Q: The target is alpha-ribazole phosphatase from Betaproteobacteria.

Target sequence: MKLSRIPVSESTVKHTFSLKESTSDLLHKYQACYMAEHEVEITMKDMVEAMLTSFMADDKTFQKYLKQPQAAAAPSAPAAPASNYGSGAESSTL

Starting minibinder: SASDILEAIREIIARMKILLDEDEDDENEETRPLRRRLRRVYNIYSKAAEIFEEQIEREGGEDEELEELMLFVLSRMENFVSEYLRVVRQ

Here is the predicted structure of the unmutated complex.
């Protein structure tokens, strides 16, 4: 089963949405199967978190977008703190 | 039926509880890991049975996929109890 590891604790953001009944049924079946197969408890919350992160991590097209050089229409705000200031510019305020 | 399979699952869960209680004083170095696993899977399968019960109520008990999944779980439970008895109560 692809969901073999749970991420370490981080702060969380709540999202609310509705799923089709058939999707909800599959999630519950998956949860029971996961617990039986791995012999570990997992909550619906942690299971869905792992599914979403794994899905996005394995999406090659999406991953290329994330690693793409800055778009030609780069935003003028501090859009580069992740790429230009990654070494510690934020640590030197007076 | 899904309800009949769930009943079989709950019967094995009850058997697991009896084994946990009856073998408490016979634990040794060889059996200790298996008894810890028995305690863990007892809790896990109890939660799975609750999930299956709720799914039966939602779906009306006519879901072949649910029945196949429950039979898979039942088979795992039966195999574990057989292994436990073979090792612990030879």
């Amino acid at each position: 089963m692809k969901l073999s590891r749970i991420p370490v604790s981080e702060s969380t953001v709540k999202h609310t949405f509705s799923l089709k009944e058939s999707t909800s049924d599959l999630l519950h079946k998956y949860q029971a199967c996961y617990m039986a197969e791995h012999e570990v408890e997992i909550t619906m919350k942690d299971m869905v978190e792992a599914m979403l992160t794994s899905f996005m991590a394995d999406d090659k097209t999406f991953q290329k977008y994330l690693k793409q050089p800055q778009a030609a229409a780069a935003p003028s705000a501090p859009a580069a703190p992740a790429s230009n200031y990654g070494s510690g510019a934020e640590s030197s305020t007076l | 039926s899904a309800s009949d399979i769930l009943e079989a699952i709950r019967e094995i869960i009850a058997r697991m509880k009896i084994l946990l209680d009856e073998d408490e004083d016979d634990e040794n170095e060889e059996t200790r890991p298996l008894r810890r696993r028995l305690r863990r899977v007892y809790n896990i399968y109890s939660k799975a049975a609750e999930i299956f019960e709720e799914q039966i109520e939602r779906e009306g008990g006519e879901d072949e996929e649910l029945e196949e999944l429950m039979l898979f779980v039942l088979s795992r439970m039966e195999n574990f109890v057989s292994e436990y008895l073979r090792v612990v109560r030879q």

A: All the structures and binding outcomes here are computed predictions, with nothing measured.

Q: What does Ala48Ile, in the binder's second helix, do?

A: It is predicted to boost binding, and the variant becomes the working design. Alanine only grazes target Ala32 and Met35, whereas isoleucine rests against both and reaches Ala36. A few contacts elsewhere disappear, including that of binder Tyr45 with target Ala36, but filling this nonpolar patch appears to be worth more.

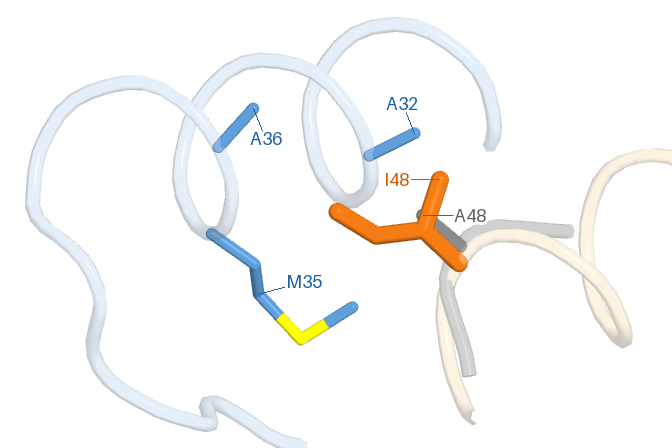
Ala48Ile beside target Ala32, Met35 and Ala36, with the old side chain gray, the new one orange and target residues blue. In every panel, a dashed line is a polar contact in that particular model; the description keeps to bonds found in a majority of the models.

Q: How does Lys47Glu+Asp63Ser+Arg76His compare with that?

A: Predicted affinity falls sharply, and the variant has no reliable placement on the target. In the working design, binder Lys47, Asp63 and Arg76 form salt bridges with target Glu41, Lys29 and Glu37, respectively. Putting an acid next to target Glu41 is a plausible problem, though this trial cannot separate the mutations.

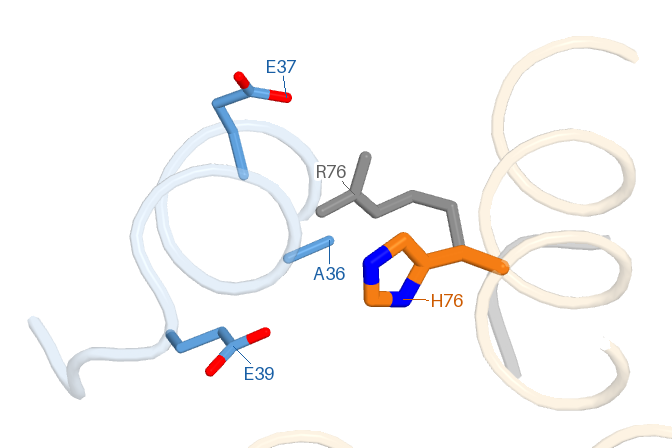
Arg76His near target Ala36, Glu37 and Glu39, with the variant laid onto the working design's pose.

Q: And Asp63Glu alone, in the loop between the binder's second and third helices?

A: Predicted affinity is about unchanged, so aspartate stays. The longer acid loses the salt bridge to target Lys29, while binder Tyr45 regains contact with target Ala36. The loop's salt bridge seems dispensable.

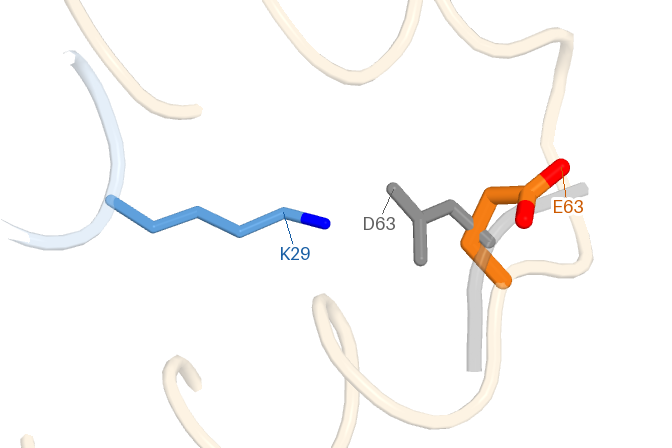
Asp63Glu with target Lys29.

Q: What about Gln55Leu+Glu59Asn+Asp63Glu?

A: It comes out level in the prediction and is not kept. Late in the second helix, Leu55 gives up glutamine's hydrogen bonds to target Asp25 and His28 but lies against both residues. Asn59 removes a negative charge close to target Asp25, and this time Glu63 holds the bridge to target Lys29. Lost hydrogen bonds and relieved repulsion may cancel, or neither may matter much.

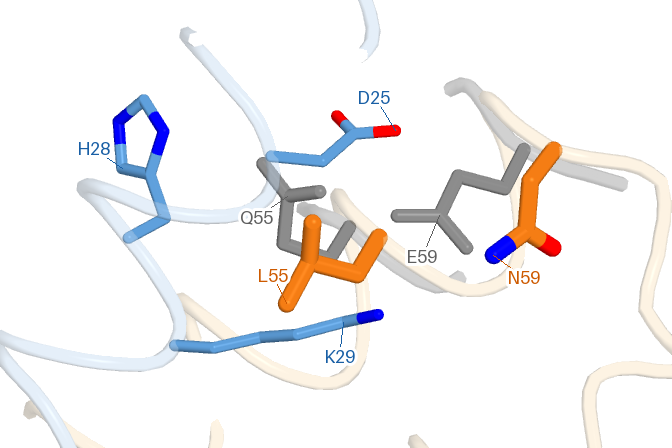
Gln55Leu and Glu59Asn with target Asp25, His28 and Lys29.

Q: How does Tyr45Phe+Phe52Leu+Leu66Asn fare?

A: Predicted affinity decreases, so the working design stands. Phe45 sits more closely on target Ala36, but Leu52 hardly reaches target Ala32, which the original ring covers. In the third helix, Asn66 trades packing against target Lys29 for a hydrogen bond. Binder Arg76 also loses its salt bridge to target Glu37. Thinner nonpolar packing at binder positions 52 and 66 could explain the decline.

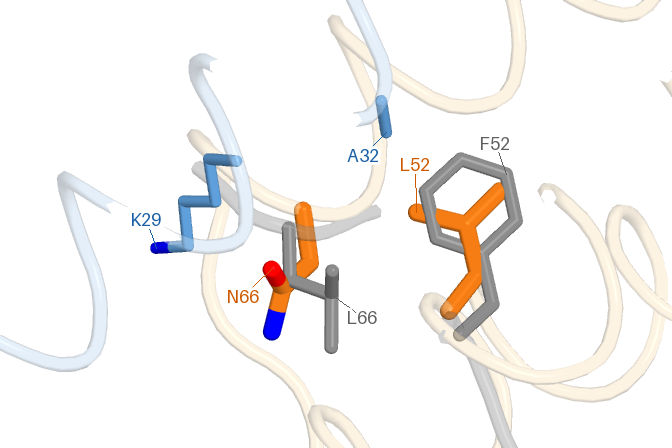
Leu66Asn and Phe52Leu with target Lys29 and Ala32.

Q: What happens with Arg37Ala+Arg58Tyr+Glu65Trp?

A: This variant is far less likely to bind, by the model, and no dependable bound arrangement emerges. Each mutation removes a charge partner: binder Arg37 pairs with target Glu39, Arg58 with target Glu21 and Asp25, and Glu65 with target Lys29. These pairings probably matter collectively, although the new rings might also fit poorly.

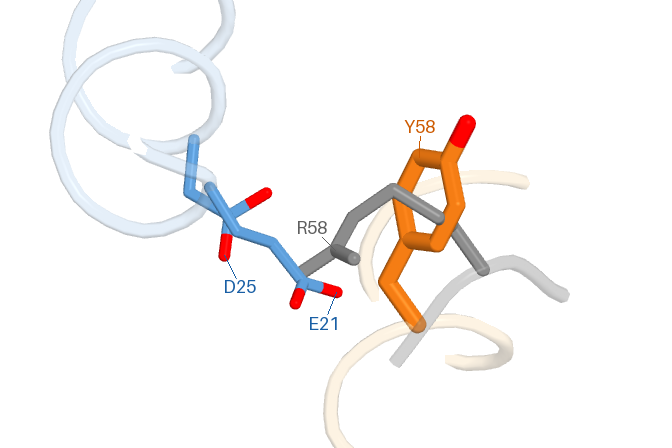
Arg58Tyr with target Glu21 and Asp25.

Q: And Gln55Tyr by itself?

A: It is predicted to diminish binding greatly. Tyrosine still donates a hydrogen bond to target Asp25, but it leaves His28 and lies against Asp25 and Lys29. Binder Glu59 also ends up near the like-charged target Glu21. Both glutamine and the tolerated leucine touch target His28, which suggests that this position suits a medium-sized side chain able to keep that contact.

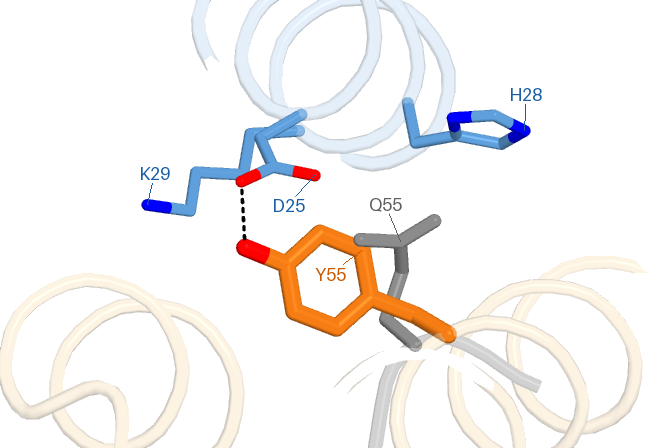
Gln55Tyr with target Asp25, His28 and Lys29.

Q: What comes of Asp63Glu+Arg76Lys+Ser82Ala?

A: Predicted affinity holds about steady, and nothing is carried forward. In the third helix, Lys76 leans on target Ala36 but lacks arginine's hydrogen bond to that residue's backbone and its salt bridge to target Glu37. Glu63 lets go of target Lys29, and binder position 82 makes no lasting contact either way. The polar contacts of Arg76 thus look replaceable here.

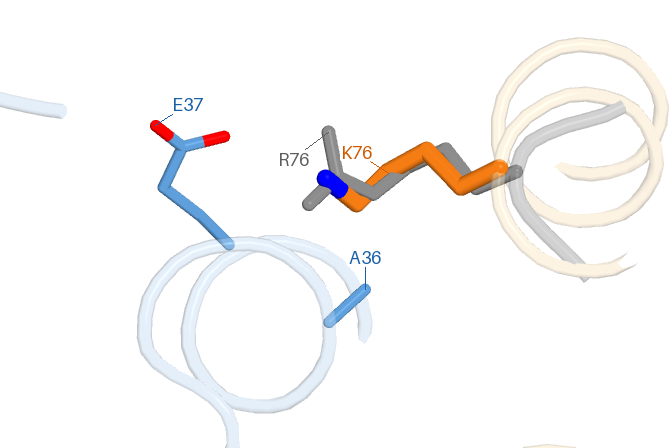
Arg76Lys with target Ala36 and Glu37.

Q: How about Ile5Leu+Val41Leu+Glu54Gly?

A: Predicted affinity rises, and all three join the working design. Only binder position 41, in the second helix, touches the target steadily, with leucine lying against Glu39 as valine does. Elsewhere, binder Ile51 regains target Ala32, Arg58 settles against target Asp25, and Arg76 forms a salt bridge with target Glu39. The binder may sit a little differently, but the contacts do not reveal which mutation is responsible.

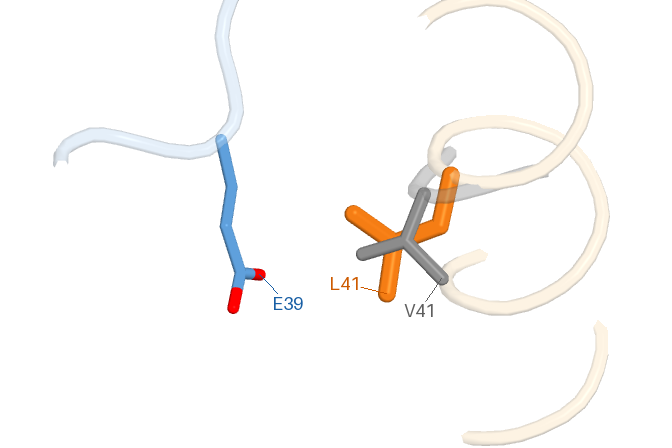
Val41Leu with target Glu39.

Q: Where does Lys47Tyr+Ile51Leu+Asp63Gln land?

A: It comes out behind in the prediction. Tyr47 exchanges the salt bridge with target Glu41 for a hydrogen bond to target Gln31 and contact with Met35. Leu51 keeps target Gln31 and Ala32 but loses His28, and Gln63 disengages from target Lys29. Since losing that loop bridge is tolerated in earlier trials, the second-helix mutations are the likelier cause.

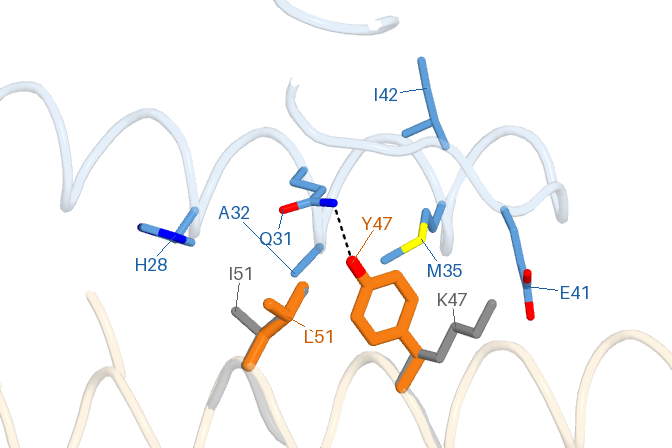
Ile51Leu and Lys47Tyr with target His28, Gln31, Ala32, Met35, Glu41 and Ile42.

Q: What does Arg40Lys+Ile51Thr+Phe72Trp give?

A: There is no clear change in predicted affinity, so the working design stays. Lys40 keeps the hydrogen bond to the backbone of target Glu39 without the salt bridge. Thr51 retains only target His28, and binder Lys47 loses its bridge to target Glu41. Meanwhile, in the third helix, Trp72 covers target Cys33, Ala36 and Glu37, where phenylalanine merely brushes the last two. The broader ring may offset the losses.

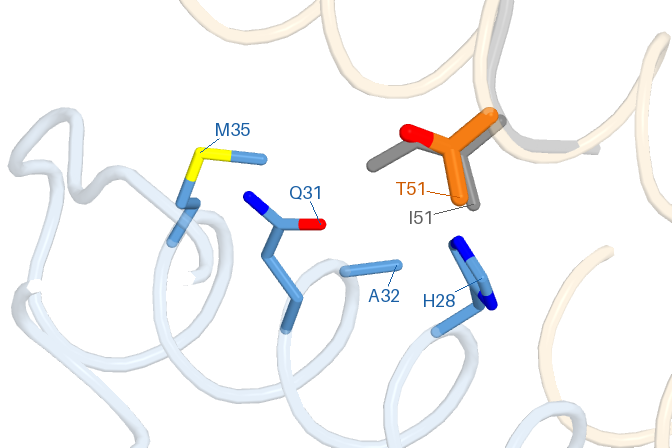
Ile51Thr with target His28, Gln31, Ala32 and Met35.

Q: And Ile44Tyr+Asp63His+Phe72Tyr?

A: Predicted affinity falls steeply. In the second helix, Tyr44 loses isoleucine's contact with target Met35 and hydrogen-bonds to the backbone of target Glu39, while binder Arg40 loses both its hydrogen bond and its salt bridge to that residue. His63 leaves target Lys29, and Tyr72 gains a hydrogen bond to target Glu37. One reading is that a ring at position 44 crowds out Arg40, at a cost the new hydrogen bonds cannot repay.

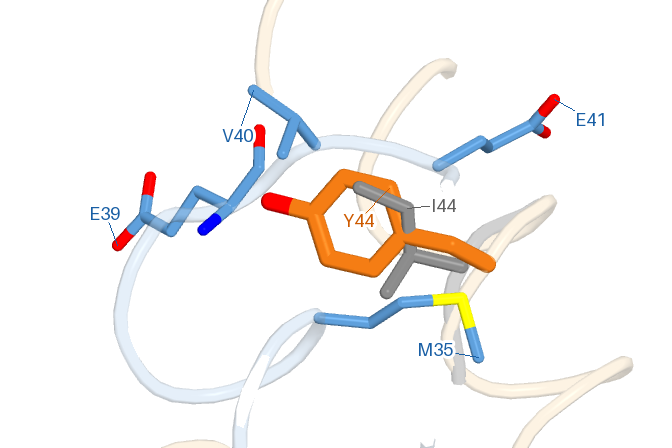
Ile44Tyr with target Met35, Glu39, Val40 and Glu41.

Q: What is the prediction for Ile48Met+Ile51Val+Leu69Gln?

A: The variant is much less likely to bind, by the model, which cannot place it with confidence. Binder Ile48 and Ile51 normally cover the target helix from His28 to Ala36, and Leu69, in the third helix, meets target Lys29 and Cys33. Making these side chains more flexible, smaller and polar, respectively, probably undermines the nonpolar center of the interface.

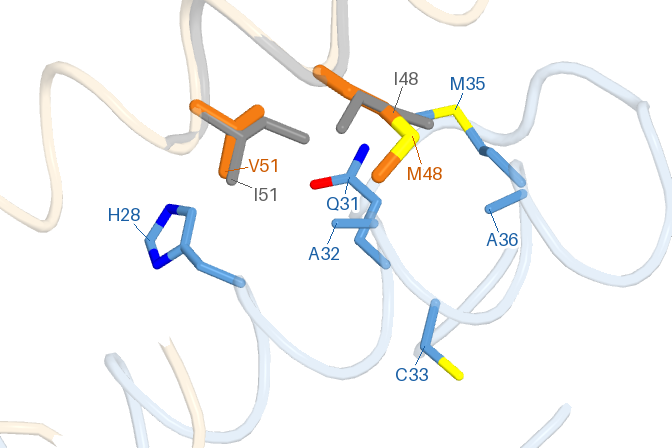
Ile48Met and Ile51Val near target His28, Gln31, Ala32, Cys33, Met35 and Ala36, with the variant laid onto the working design's pose.

Q: How does Arg40Ile+Asn43Gln+Glu59Ile do?

A: It comes out about even in the prediction and is left aside. Ile40 gives up arginine's polar bonds to target Glu39, and Gln43 loses a faint contact with target Glu41. Ile59 removes both an attraction to target Lys29 and a repulsion from target Asp25. Binder Arg40 seems less essential than its bonds suggest, so its lost contacts may not be the whole story in the Tyr44 trial.

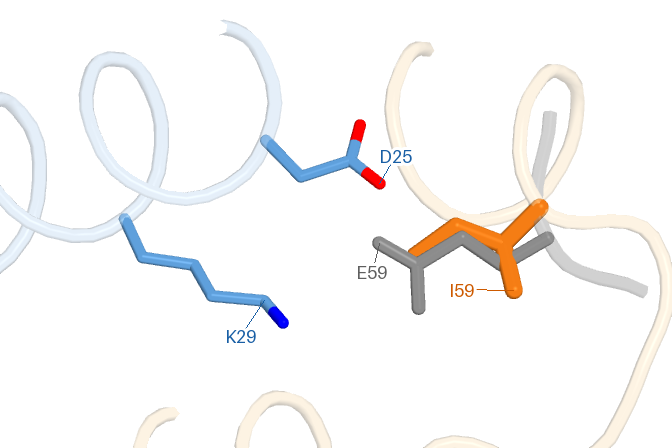
Glu59Ile with target Asp25 and Lys29.

Q: What about Ile44Val+Glu59Asn+Phe72Trp?

A: Predicted affinity increases, and this becomes the working design. The smaller Val44 keeps target Met35 and Val40 while releasing Glu39 and Glu41. Asn59 drops the bridge to target Lys29 along with the like charge near Asp25, and Trp72 again spreads over target Cys33, Ala36 and Glu37. Binder Lys47 shifts from target Glu41 to Met35, and Gln55 loses its hydrogen bond to target Asp25. Wider packing and less repulsion plausibly outweigh the lost polar bonds, but Asn59 and Trp72 each also appear in a neutral trial, so no single mutation earns the credit.

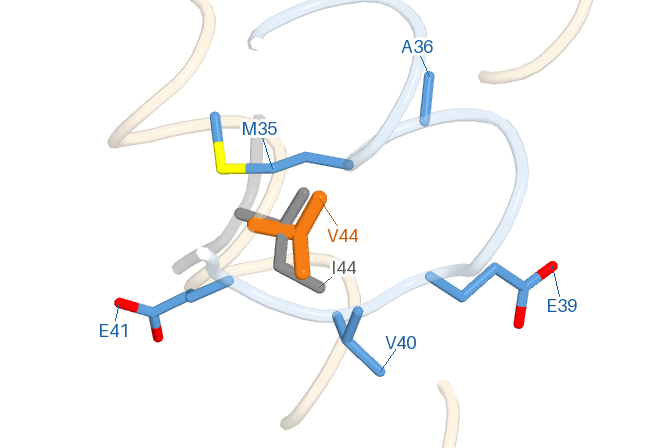
Ile44Val with target Met35, Ala36, Glu39, Val40 and Glu41.

Q: What follows from Arg58Glu+Glu65Pro+Arg76Lys?

A: The combination is predicted to diminish binding. Glu58 faces target Glu21 and Asp25 with a like charge, where arginine bridges to both. Pro65 loses the salt bridge to target Lys29, and Lys76 again keeps only its contact with target Ala36. That lysine is tolerated in an earlier trial, so the charge reversal and the proline are the stronger suspects.

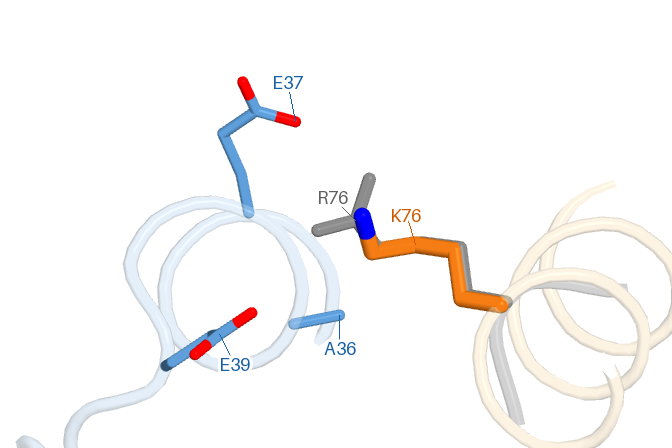
Arg76Lys with target Ala36, Glu37 and Glu39.

Q: And Arg37Gln+Leu41Ser+Leu69Lys?

A: It comes out far behind in the prediction. Gln37 and Ser41 hydrogen-bond to target Glu39 in place of a salt bridge and nonpolar contact, and binder Arg40 loses its salt bridge there too. Lys69 still touches target Cys33 but leaves Lys29, perhaps repelled by its charge. Neutral hydrogen bonds seem a poor exchange for the charge pairing and packing given up.

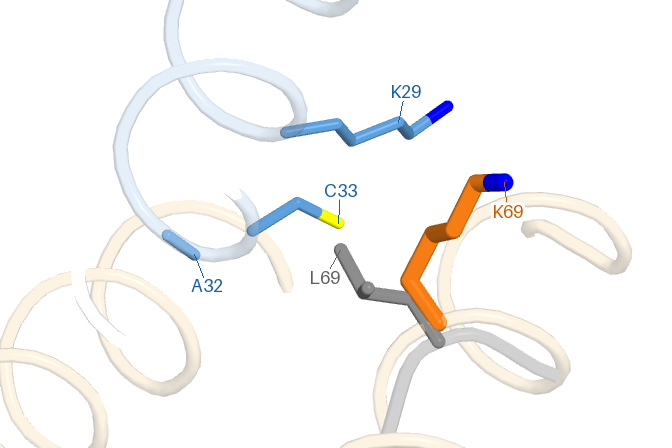
Leu69Lys with target Lys29, Ala32 and Cys33.

Q: What does Arg40Lys do alone?

A: Predicted affinity is essentially the same, and arginine remains. Lysine lies against target Glu39 without the salt bridge or backbone hydrogen bond. Those bonds apparently add little, possibly because binder Arg37 already pairs with that glutamate.

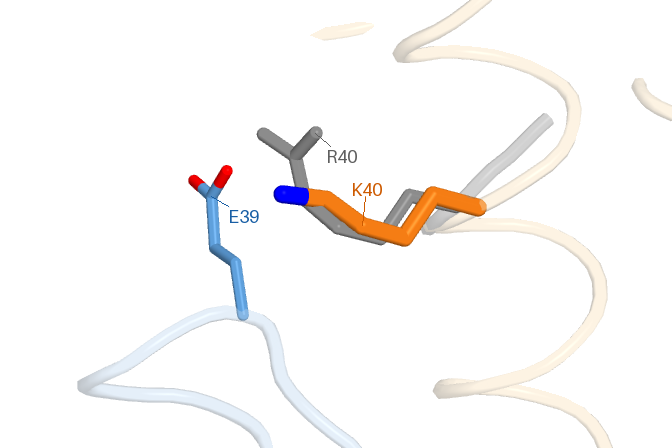
Arg40Lys with target Glu39.

Q: And Lys47Asp?

A: Predicted affinity decreases drastically, leaving no trustworthy bound pose. In the working design, Lys47 rests on target Met35 and no longer bridges to Glu41, so a broken salt bridge is not the explanation. More likely, aspartate lacks the long aliphatic stem needed for that contact and brings negative charge near target Glu41. This fits the large predicted drop in the trial containing Lys47Glu.

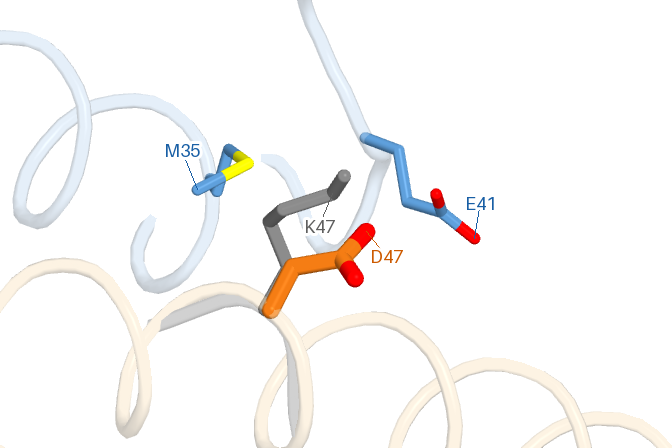
Lys47Asp near target Met35 and Glu41, with the variant laid onto the working design's pose.

Q: Which design is best overall?

A: It is the working design carrying Ile5Leu+Val41Leu+Ile44Val+Ala48Ile+Glu54Gly+Glu59Asn+Phe72Trp. It comes out far ahead of the start in the prediction, with a confidently modelled interface.

Final sequence: SASDLLEAIREIIARMKILLDEDEDDENEETRPLRRRLRRLYNVYSKIAEIFEGQIERNGGEDEELEELMLWVLSRMENFVSEYLRVVRQ

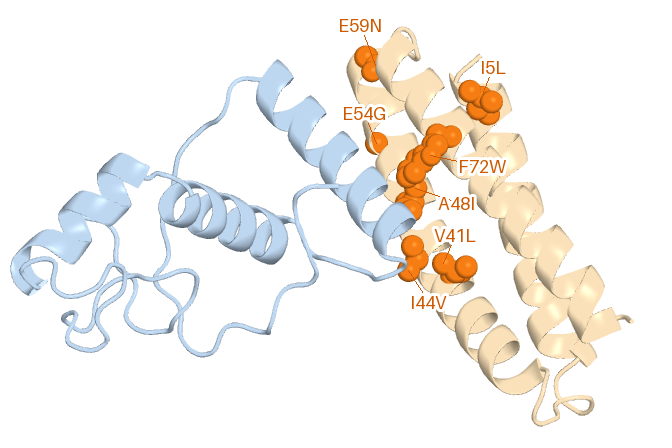
The whole final complex, with the target pale blue, the binder pale orange and side chains that differ from the start as orange spheres.

Q: What does this target want from a binder?

A: The predictions favor a nonpolar center laid over target Ala32, Cys33, Met35 and Ala36. Binder Ile48 has the clearest support, as the only gain shown by a single mutation. Around it sit Ile51, Phe52, Leu66 and Leu69, with a compact aliphatic residue at 44 and a broad tryptophan at 72, although the evidence for these comes from combined mutations. Binder position 55 seems to need a moderate side chain that stays against target His28.

At the edges, the predictions favor positive charge toward the target's acids: binder Arg37 near target Glu39, Lys47 near target Met35 and Glu41, and Arg58 by target Glu21 and Asp25. The salt bridges from binder positions 40, 63 and 76 look more negotiable, and position 59 needs no acid. The clearest things to avoid in the binder are an acid at 47 and tyrosine at 55. Combined trials also argue against an acid at 58, a bulky ring at 44 and a polar or charged residue at 69.